# Tuning a helical minibinder against the copper chaperone CopZ

The target is CopZ, a copper chaperone from the Terrabacteria group: MRVRLQLAGMSCQHCVRAVTQALQGIAGVHAAEVSLEPQEAWVDYDPDQASLEAMRAAVEAEGYQVVAVDPVEG

The starting design is a minibinder of 92 residues: SRRAANEIYREIRAAAEAFIAAKQNGDPRLFLRGLEEVYRNSRDPVVKIILGAMVREIRRAVEAGESFEDLHEIFRRYVRLLTALAELRAQQ

A model of the two together, with the target as the first chain:
Amino acid sequence: MRVRLQLAGMSCQHCVRAVTQALQGIAGVHAAEVSLEPQEAWVDYDPDQASLEAMRAAVEAEGYQVVAVDPVEG
Amino acid sequence: SRRAANEIYREIRAAAEAFIAAKQNGDPRLFLRGLEEVYRNSRDPVVKIILGAMVREIRRAVEAGESFEDLHEIFRRYVRLLTALAELRAQQ
């Protein structure tokens, strides 16, 4: 499955790398593509292993916010 | 179970919210207070041991006047431990 996370609070490339590593560290996440403009992450994951709660926890623990979660748009 | 794992993730999120609020207010004691509340409310004995260790280490760092960057590095280490435990709980 794939989800788009709308993010806030990121200001630099270090933030992008930190969030990417945090999301990729979640069991069941296959890929995470994080961008600064727009501030978002596209996450490809196995919903039987990974959860949106785990993704929110990972992003928030890096000091940033998940402001919206968008289901797969194709 | 996934339910048990998600409970740990909710505790991590509560701790992260405290960290974000502390940074926004320039007040590291807000982080410590938030962590103490997460610790008090935690029910899983293993999670509670890990949270307790984090509270003690963050308290020491706050009292020593360490930077938010240093507090964040401590927090990241404990988040990694809690995340590993959450993944273990998910497999049961």

The site centers on the CopZ helix carrying Glu53 through Glu62. Small alanines at 54, 57 and 61 form a low, nonpolar strip, bordered by Glu53, Glu60, Glu62 and Arg56. Gln49 and Ser51 lie in the loop before the helix, and Gly63 just after it. The binder meets this surface with its first and fourth helices.

All structures and binding outcomes here come from computation, and none has been measured. Each round mutates the current lead, which at first is the starting design.

## 1. Tyrosine 9 to glutamate

The binder's Tyr9, on the first helix, lies across CopZ Glu53, Ala54 and Ala57. Mutated to glutamate, the variant behaves in the prediction as a severely compromised binder.

No reliable bound arrangement emerges. The likely cost is twofold: the alanines lose their aromatic cover, and a negative charge arrives beside the target's Glu53.

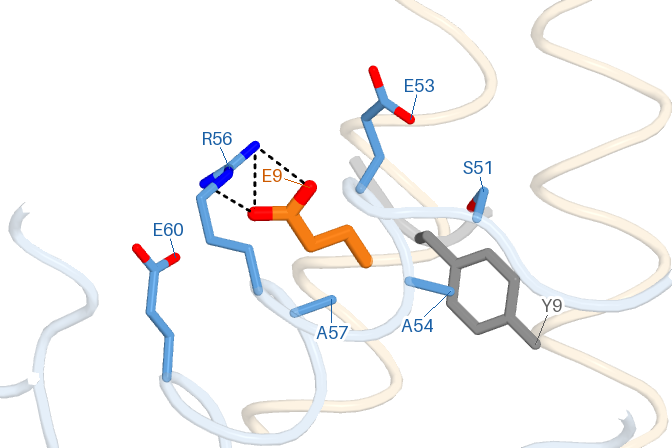
Tyrosine 9 to glutamate near CopZ Glu53, Ala54 and Ala57, with the old side chain gray, the new one orange and target residues blue. Only one of the repeated predictions is pictured each time, with dashes for its possible hydrogen bonds; only those that persist from model to model count as bonds in the text.

## 2. Arginine 10 to lysine and isoleucine 12 to tryptophan

On the same helix, Arg10 rests against the target's Glu53 and Ile12 against its Ala57. Carrying both mutations, the design is probably a weaker binder than the current lead.

Trp12 reaches CopZ Ala57, Glu60 and Ala61, while Lys10 makes no lasting contact. The binder shifts, gaining a hydrogen bond from its Glu87 to the target's Ser51, but its Arg13 loses a salt bridge to Glu53 and contact with Ala57. The bulky indole may be displacing the helix, though the mutations cannot be judged separately.

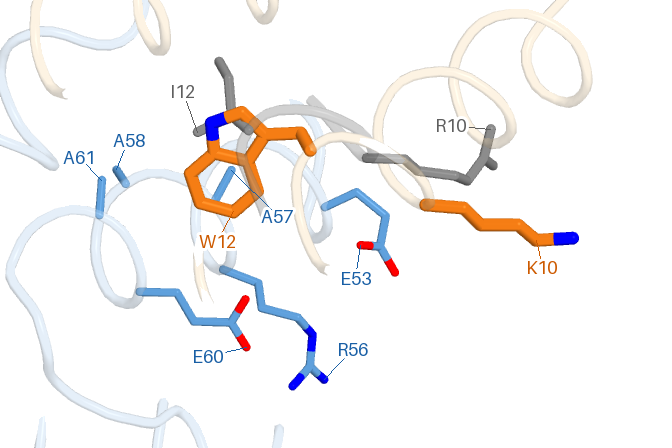
Isoleucine 12 to tryptophan and arginine 10 to lysine, with CopZ Glu53, Ala57, Glu60 and Ala61.

## 3. Phenylalanine 75 to glutamine

Phe75, on the binder's fourth helix, sits against CopZ Ala61. Glutamine here yields a binder predicted to grip the target far less firmly than the current lead.

The complex cannot be placed with confidence. An alanine methyl offers an amide nothing to hydrogen bond with, so this spot probably needs nonpolar cover.

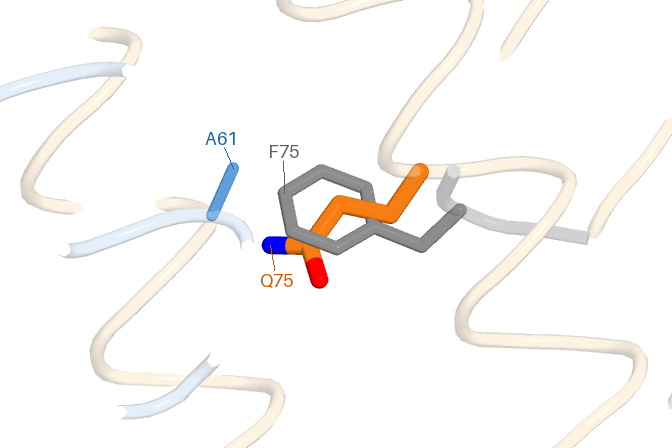
Phenylalanine 75 to glutamine beside CopZ Ala61.

## 4. Valine 79 to leucine

One turn along, the binder's Val79 also touches the target's Ala61. With leucine in its place, predicted binding drops sharply.

There is no dependable model of the complex. Leucine is just as nonpolar but reaches farther, which suggests that the space against Ala61 is tight.

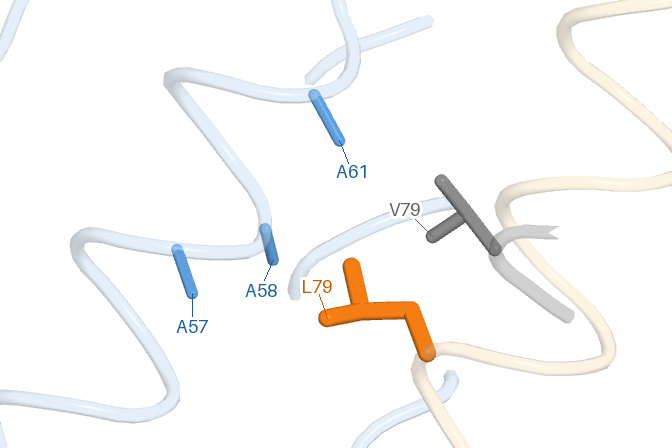
Valine 79 to leucine, with CopZ Ala57, Ala58 and Ala61.

## 5. Arginine 76 to tyrosine

The binder's Arg76 forms a salt bridge with CopZ Glu62. Mutating it to tyrosine greatly weakens computed binding.

The binder finds no convincing position on the target. A neutral ring cannot replace the charge pairing, which plausibly anchors the fourth helix at this end of the site.

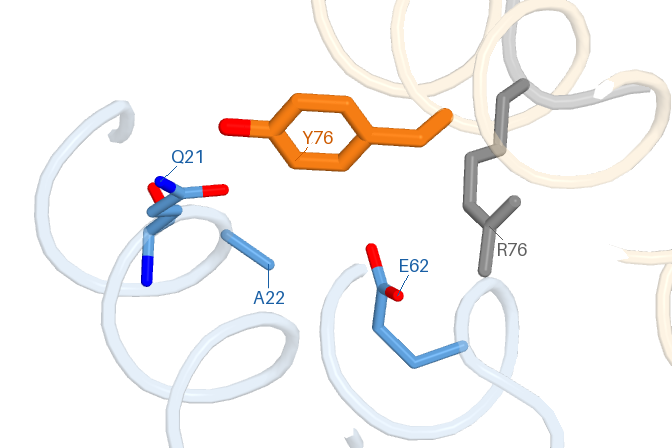
Arginine 76 to tyrosine, with CopZ Gln21, Ala22 and Glu62.

## 6. Isoleucine 12 to phenylalanine

This mutation again replaces the binder's Ile12, which contacts CopZ Ala57. The phenylalanine variant is predicted to be a weaker binder than the current lead.

Phe12 still meets Ala57, but the neighboring Arg13 loses its salt bridge to the target's Glu53 and its close fit against Ala57 and Glu60. As with tryptophan, a large ring seems to disturb the arginine next door.

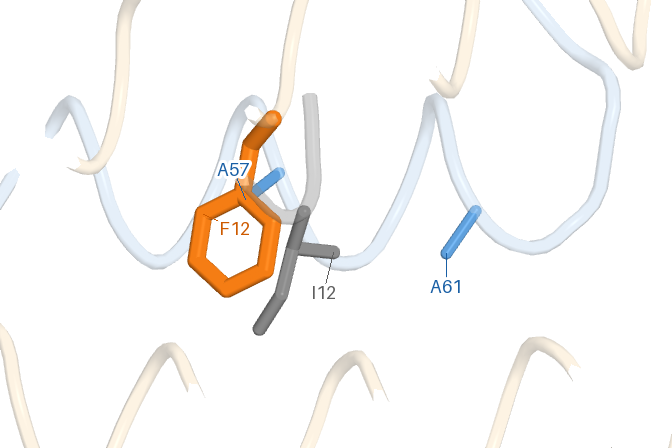
Isoleucine 12 to phenylalanine, with CopZ Ala57 and Ala61.

## 7. Isoleucine 12 to threonine

Threonine keeps the branching of the binder's Ile12 but offers the target's Ala57 a smaller, more polar partner. This variant behaves as a compromised binder in the prediction.

Thr12 still touches Ala57, so the contacts alone do not explain the loss. Taken with the aromatic variants, it suggests that the position prefers a medium-sized aliphatic group.

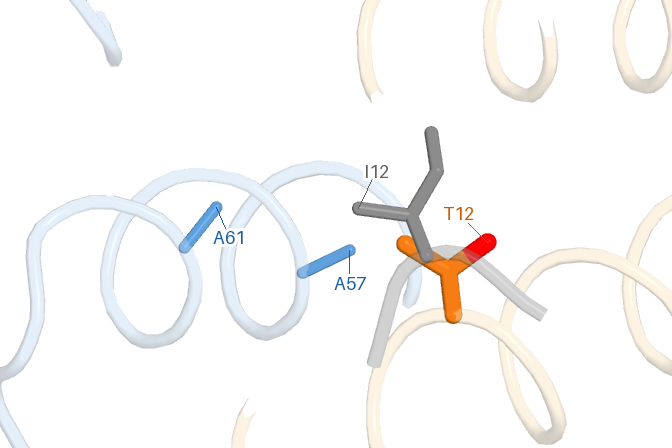
Isoleucine 12 to threonine, with CopZ Ala57 and Ala61.

## 8. Asparagine 6 to leucine and arginine 76 to phenylalanine

The binder's Asn6 hydrogen bonds to CopZ Ser51, and its Arg76 pairs with Glu62. With both made nonpolar, the design is probably a much weaker binder than the current lead.

No trustworthy complex results. Neither new side chain can make the old polar interaction. Round 5 suggests that losing Arg76 could be enough, so little can be said about Leu6.

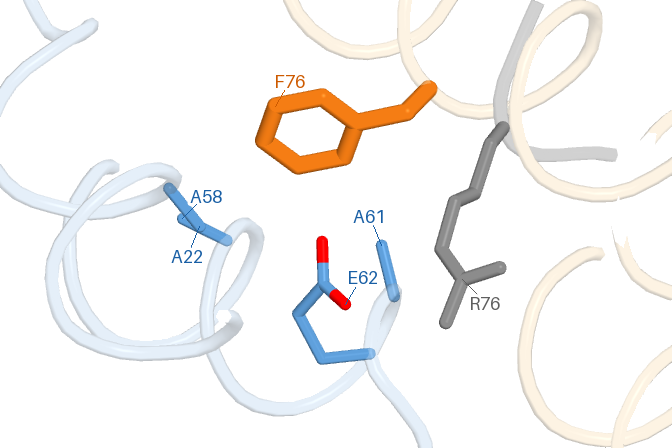
Arginine 76 to phenylalanine, with CopZ Ala22, Ala58, Ala61 and Glu62.

## 9. Arginine 13 to glutamate and arginine 76 to glutamine

The binder's Arg13 bridges to CopZ Glu53 and Glu60 and lies along Ala57 and the like-charged Arg56, while its Arg76 pairs with Glu62. These mutations yield a binder expected to hold the target far less firmly than the current lead.

The bound position becomes uncertain. Glu13 might have paired with the target's Arg56, but it would sit between acidic residues, and Gln76 gives up the charge facing Glu62. Either change could account for the result.

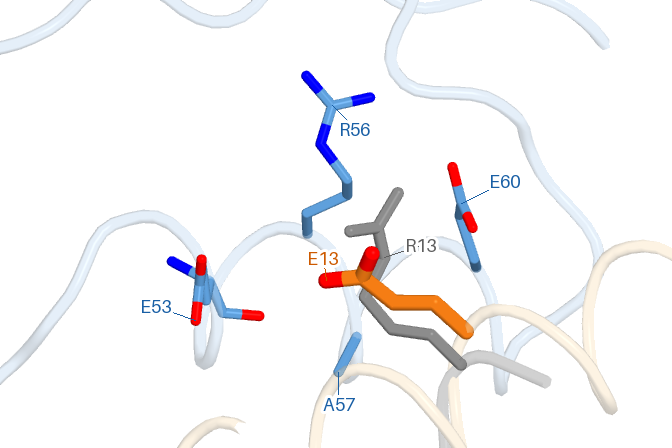
Arginine 13 to glutamate, with CopZ Glu53, Arg56, Ala57 and Glu60.

## 10. Arginine 10 to histidine and histidine 72 to leucine

The binder's Arg10 leans on CopZ Glu53, while its His72 hydrogen bonds to the backbone of Ala61 and touches Glu62. With both mutations, predicted binding stays about where it was.

His10 holds no steady contact, and Leu72 lies against the target's Glu62 and Gly63. As the binder shifts, its Ile20 moves from Gly63 to Gln65, its Arg76 meets Ala61 and its Val79 meets Ala57, while its Arg13 loses Ala57 and the bridge to Glu53. Gains and losses appear to cancel, and the mutations are not kept.

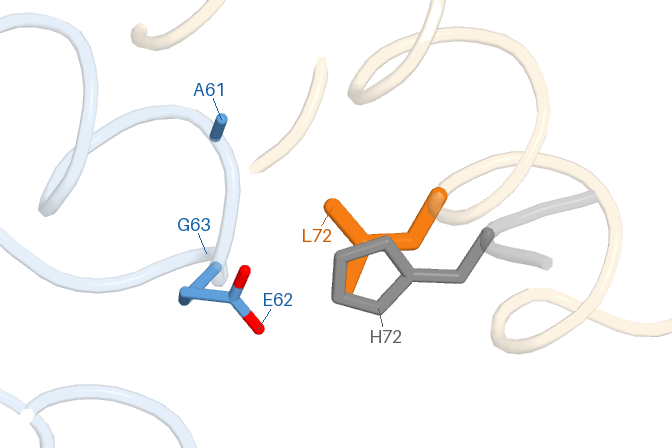
Histidine 72 to leucine, with CopZ Ala61, Glu62 and Gly63.

## 11. Glutamate 17 to arginine

Glu17, on the binder's first helix, has no regular partner on the target. Mutating it to arginine strengthens predicted binding, and this design becomes the current lead.

Arg17 forms a salt bridge with CopZ Glu60. The reversal probably helps both by adding that pairing and by removing a negative charge near an acidic surface.

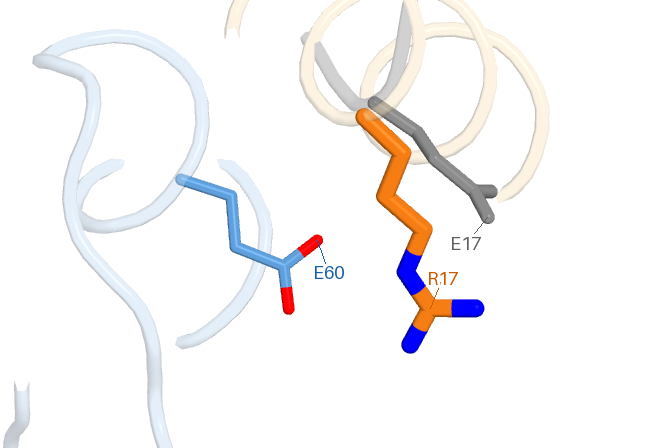
Glutamate 17 to arginine beside CopZ Glu60.

## 12. Valine 79 to methionine

Here the binder's Val79, against CopZ Ala61, becomes long and flexible. The methionine variant is predicted to be a far weaker binder than the current lead.

Met79 keeps the contact, but the surroundings rearrange. The binder's His72 moves its hydrogen bond from the backbone of the target's Ala61 to that of Glu62, Arg17 loses Glu60, and Asn6 loses a contact it makes with Glu53 in the current lead. New contacts from Ile12 to CopZ Ala61 and Ile20 to Gln65 evidently do not compensate. As with leucine, extra length seems hard to accommodate.

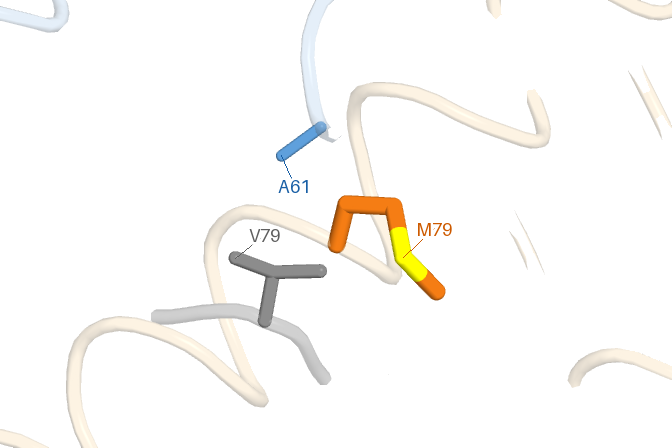
Valine 79 to methionine beside CopZ Ala61.

## 13. Tyrosine 9 to phenylalanine

This mutation removes only the hydroxyl from the binder's Tyr9, which covers CopZ Glu53, Ala54 and Ala57. The variant behaves as an improved binder in the prediction and becomes the current lead, retaining Arg17.

Phe9 touches the same residues, so the contacts do not explain the gain. Perhaps the hydroxyl was partly buried without a good partner. A preference for a nonpolar ring would also fit the glutamate result.

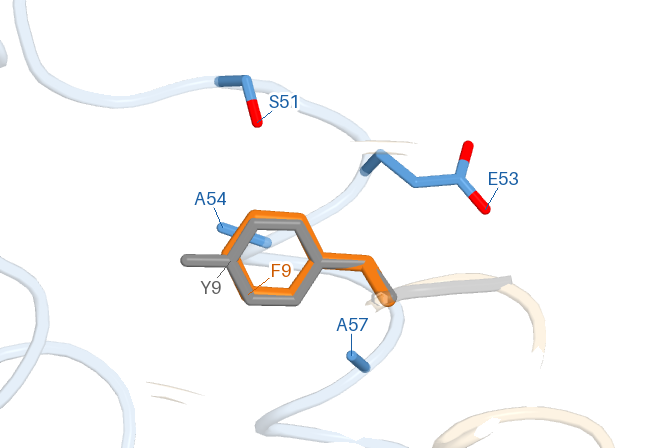
Tyrosine 9 to phenylalanine, with CopZ Ser51, Glu53, Ala54 and Ala57.

## 14. Asparagine 6 to histidine and arginine 76 to tyrosine

In the current lead, Asn6 rests against CopZ Glu53 and Arg76 still bridges to Glu62. Carrying both mutations, the design is probably a much weaker binder.

No credible bound model is obtained. Tyr76 did the same alone in round 5, so the missing salt bridge is the simplest explanation, and the effect of His6 remains unknown.

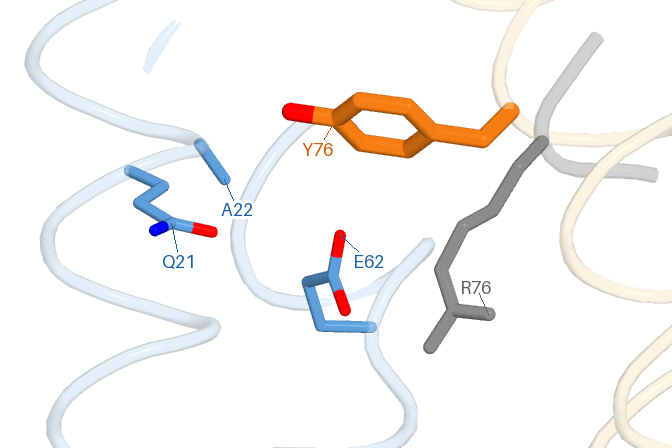
Arginine 76 to tyrosine, with CopZ Gln21, Ala22 and Glu62.

## 15. Isoleucine 12 to threonine and phenylalanine 75 to threonine

The binder's Ile12 and Phe75 cover the target's Ala57 and Ala61, respectively. Threonine at both positions yields a binder modeled to grip far less firmly than the current lead.

Thr12 only grazes Ala57, and Thr75 loses touch with the target. The binder slides: its Ala16 meets CopZ Ala61, Arg80 meets Gly25, and Glu87 hydrogen bonds to the Ser51 backbone. Meanwhile its Phe9 leaves Ala57, Asn6 leaves Glu53, and Arg2 loses a hydrogen bond to the Pro47 backbone. Both mutations shrink the nonpolar cover, which probably unseats the helices.

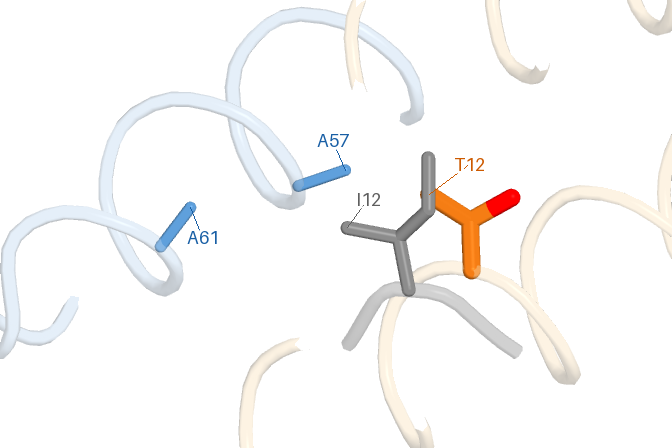
Isoleucine 12 to threonine, with CopZ Ala57 and Ala61.

## 16. Arginine 2 to isoleucine and asparagine 6 to aspartate

Arg2 began with a hydrogen bond to the backbone of CopZ Gln49 and now bonds to that of Pro47, while the binder's Asn6 touches Glu53. With both mutations, predicted binding goes up, and this design becomes the current lead.

Ile2 settles against the target's Gln49. Asp6 keeps the Glu53 contact and hydrogen bonds to Ser51. A carboxylate is a good acceptor for a serine, which may outweigh the nearby negative charge, but neither mutation can be credited alone.

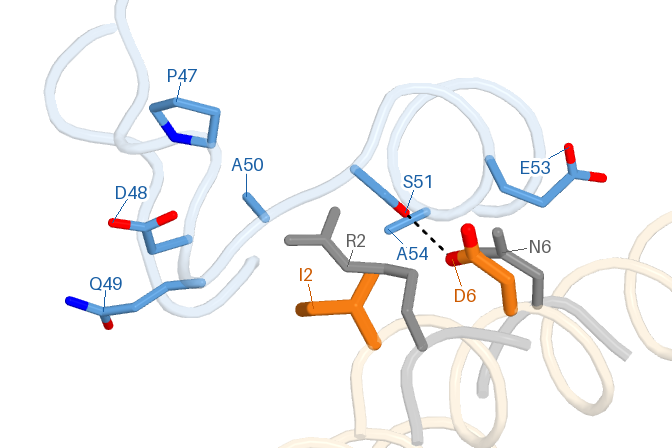
Arginine 2 to isoleucine and asparagine 6 to aspartate, with CopZ Pro47, Gln49, Ser51 and Glu53.

## 17. Isoleucine 2 to threonine and arginine 17 to serine

The binder's Ile2 lies against CopZ Gln49, and its Arg17 pairs with Glu60. Mutating both greatly weakens predicted binding.

Neither short side chain stays in contact. The binder moves, so that its Asp6 loses the target's Ser51 and Glu53 and its Phe9 loses Ala57. Instead its Ala16 meets CopZ Ala61, Arg76 lies against Glu62, and Thr83 meets Ala54. Releasing both ends of the first helix's contact surface probably lets it drift, though each mutation's share is unknown.

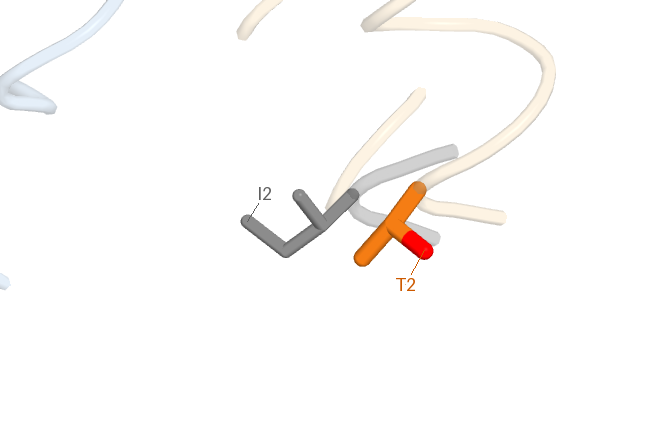
Isoleucine 2 to threonine, with the previous binder overlaid on the new pose and no CopZ residue near enough to draw.

## What CopZ wants from a binder

The best design is the lead from round 16, carrying Ile2, Asp6, Phe9 and Arg17: SIRAADEIFREIRAAARAFIAAKQNGDPRLFLRGLEEVYRNSRDPVVKIILGAMVREIRRAVEAGESFEDLHEIFRRYVRLLTALAELRAQQ

It is predicted to bind far better than the starting design. Its interface is confidently modeled and also includes a hydrogen bond from the binder's Glu87 to the backbone of CopZ Ala27.

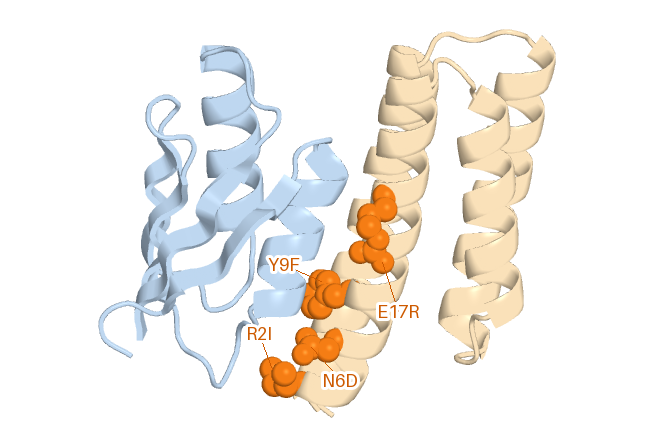
The whole final complex, with CopZ pale blue, the binder pale orange and side chains that differ from the start as orange spheres.

The predictions favor closely fitted nonpolar side chains over the target's alanine strip: Phe9 across Ala54 and Ala57, Ile12 against Ala57, and Phe75 and Val79 against Ala61. Around that strip they favor arginines facing the target's glutamates, with Arg17 at Glu60 and Arg76 at Glu62. The binder's Arg13 bridges Glu53 and Glu60, although it was never mutated alone.

At the loop before the target helix, the predictions favor Ile2 and Asp6 as a pair, meeting CopZ Gln49 and Ser51. Binder positions 10 and 72 look more forgiving, on the evidence of one joint change.

The predictions argue against a negative charge at binder position 9, small or polar replacements at 12 and 75, aromatic rings at 12, longer side chains at 79, and loss of the arginine at 76. They favor keeping both helices seated, since a new contact can cost better ones elsewhere.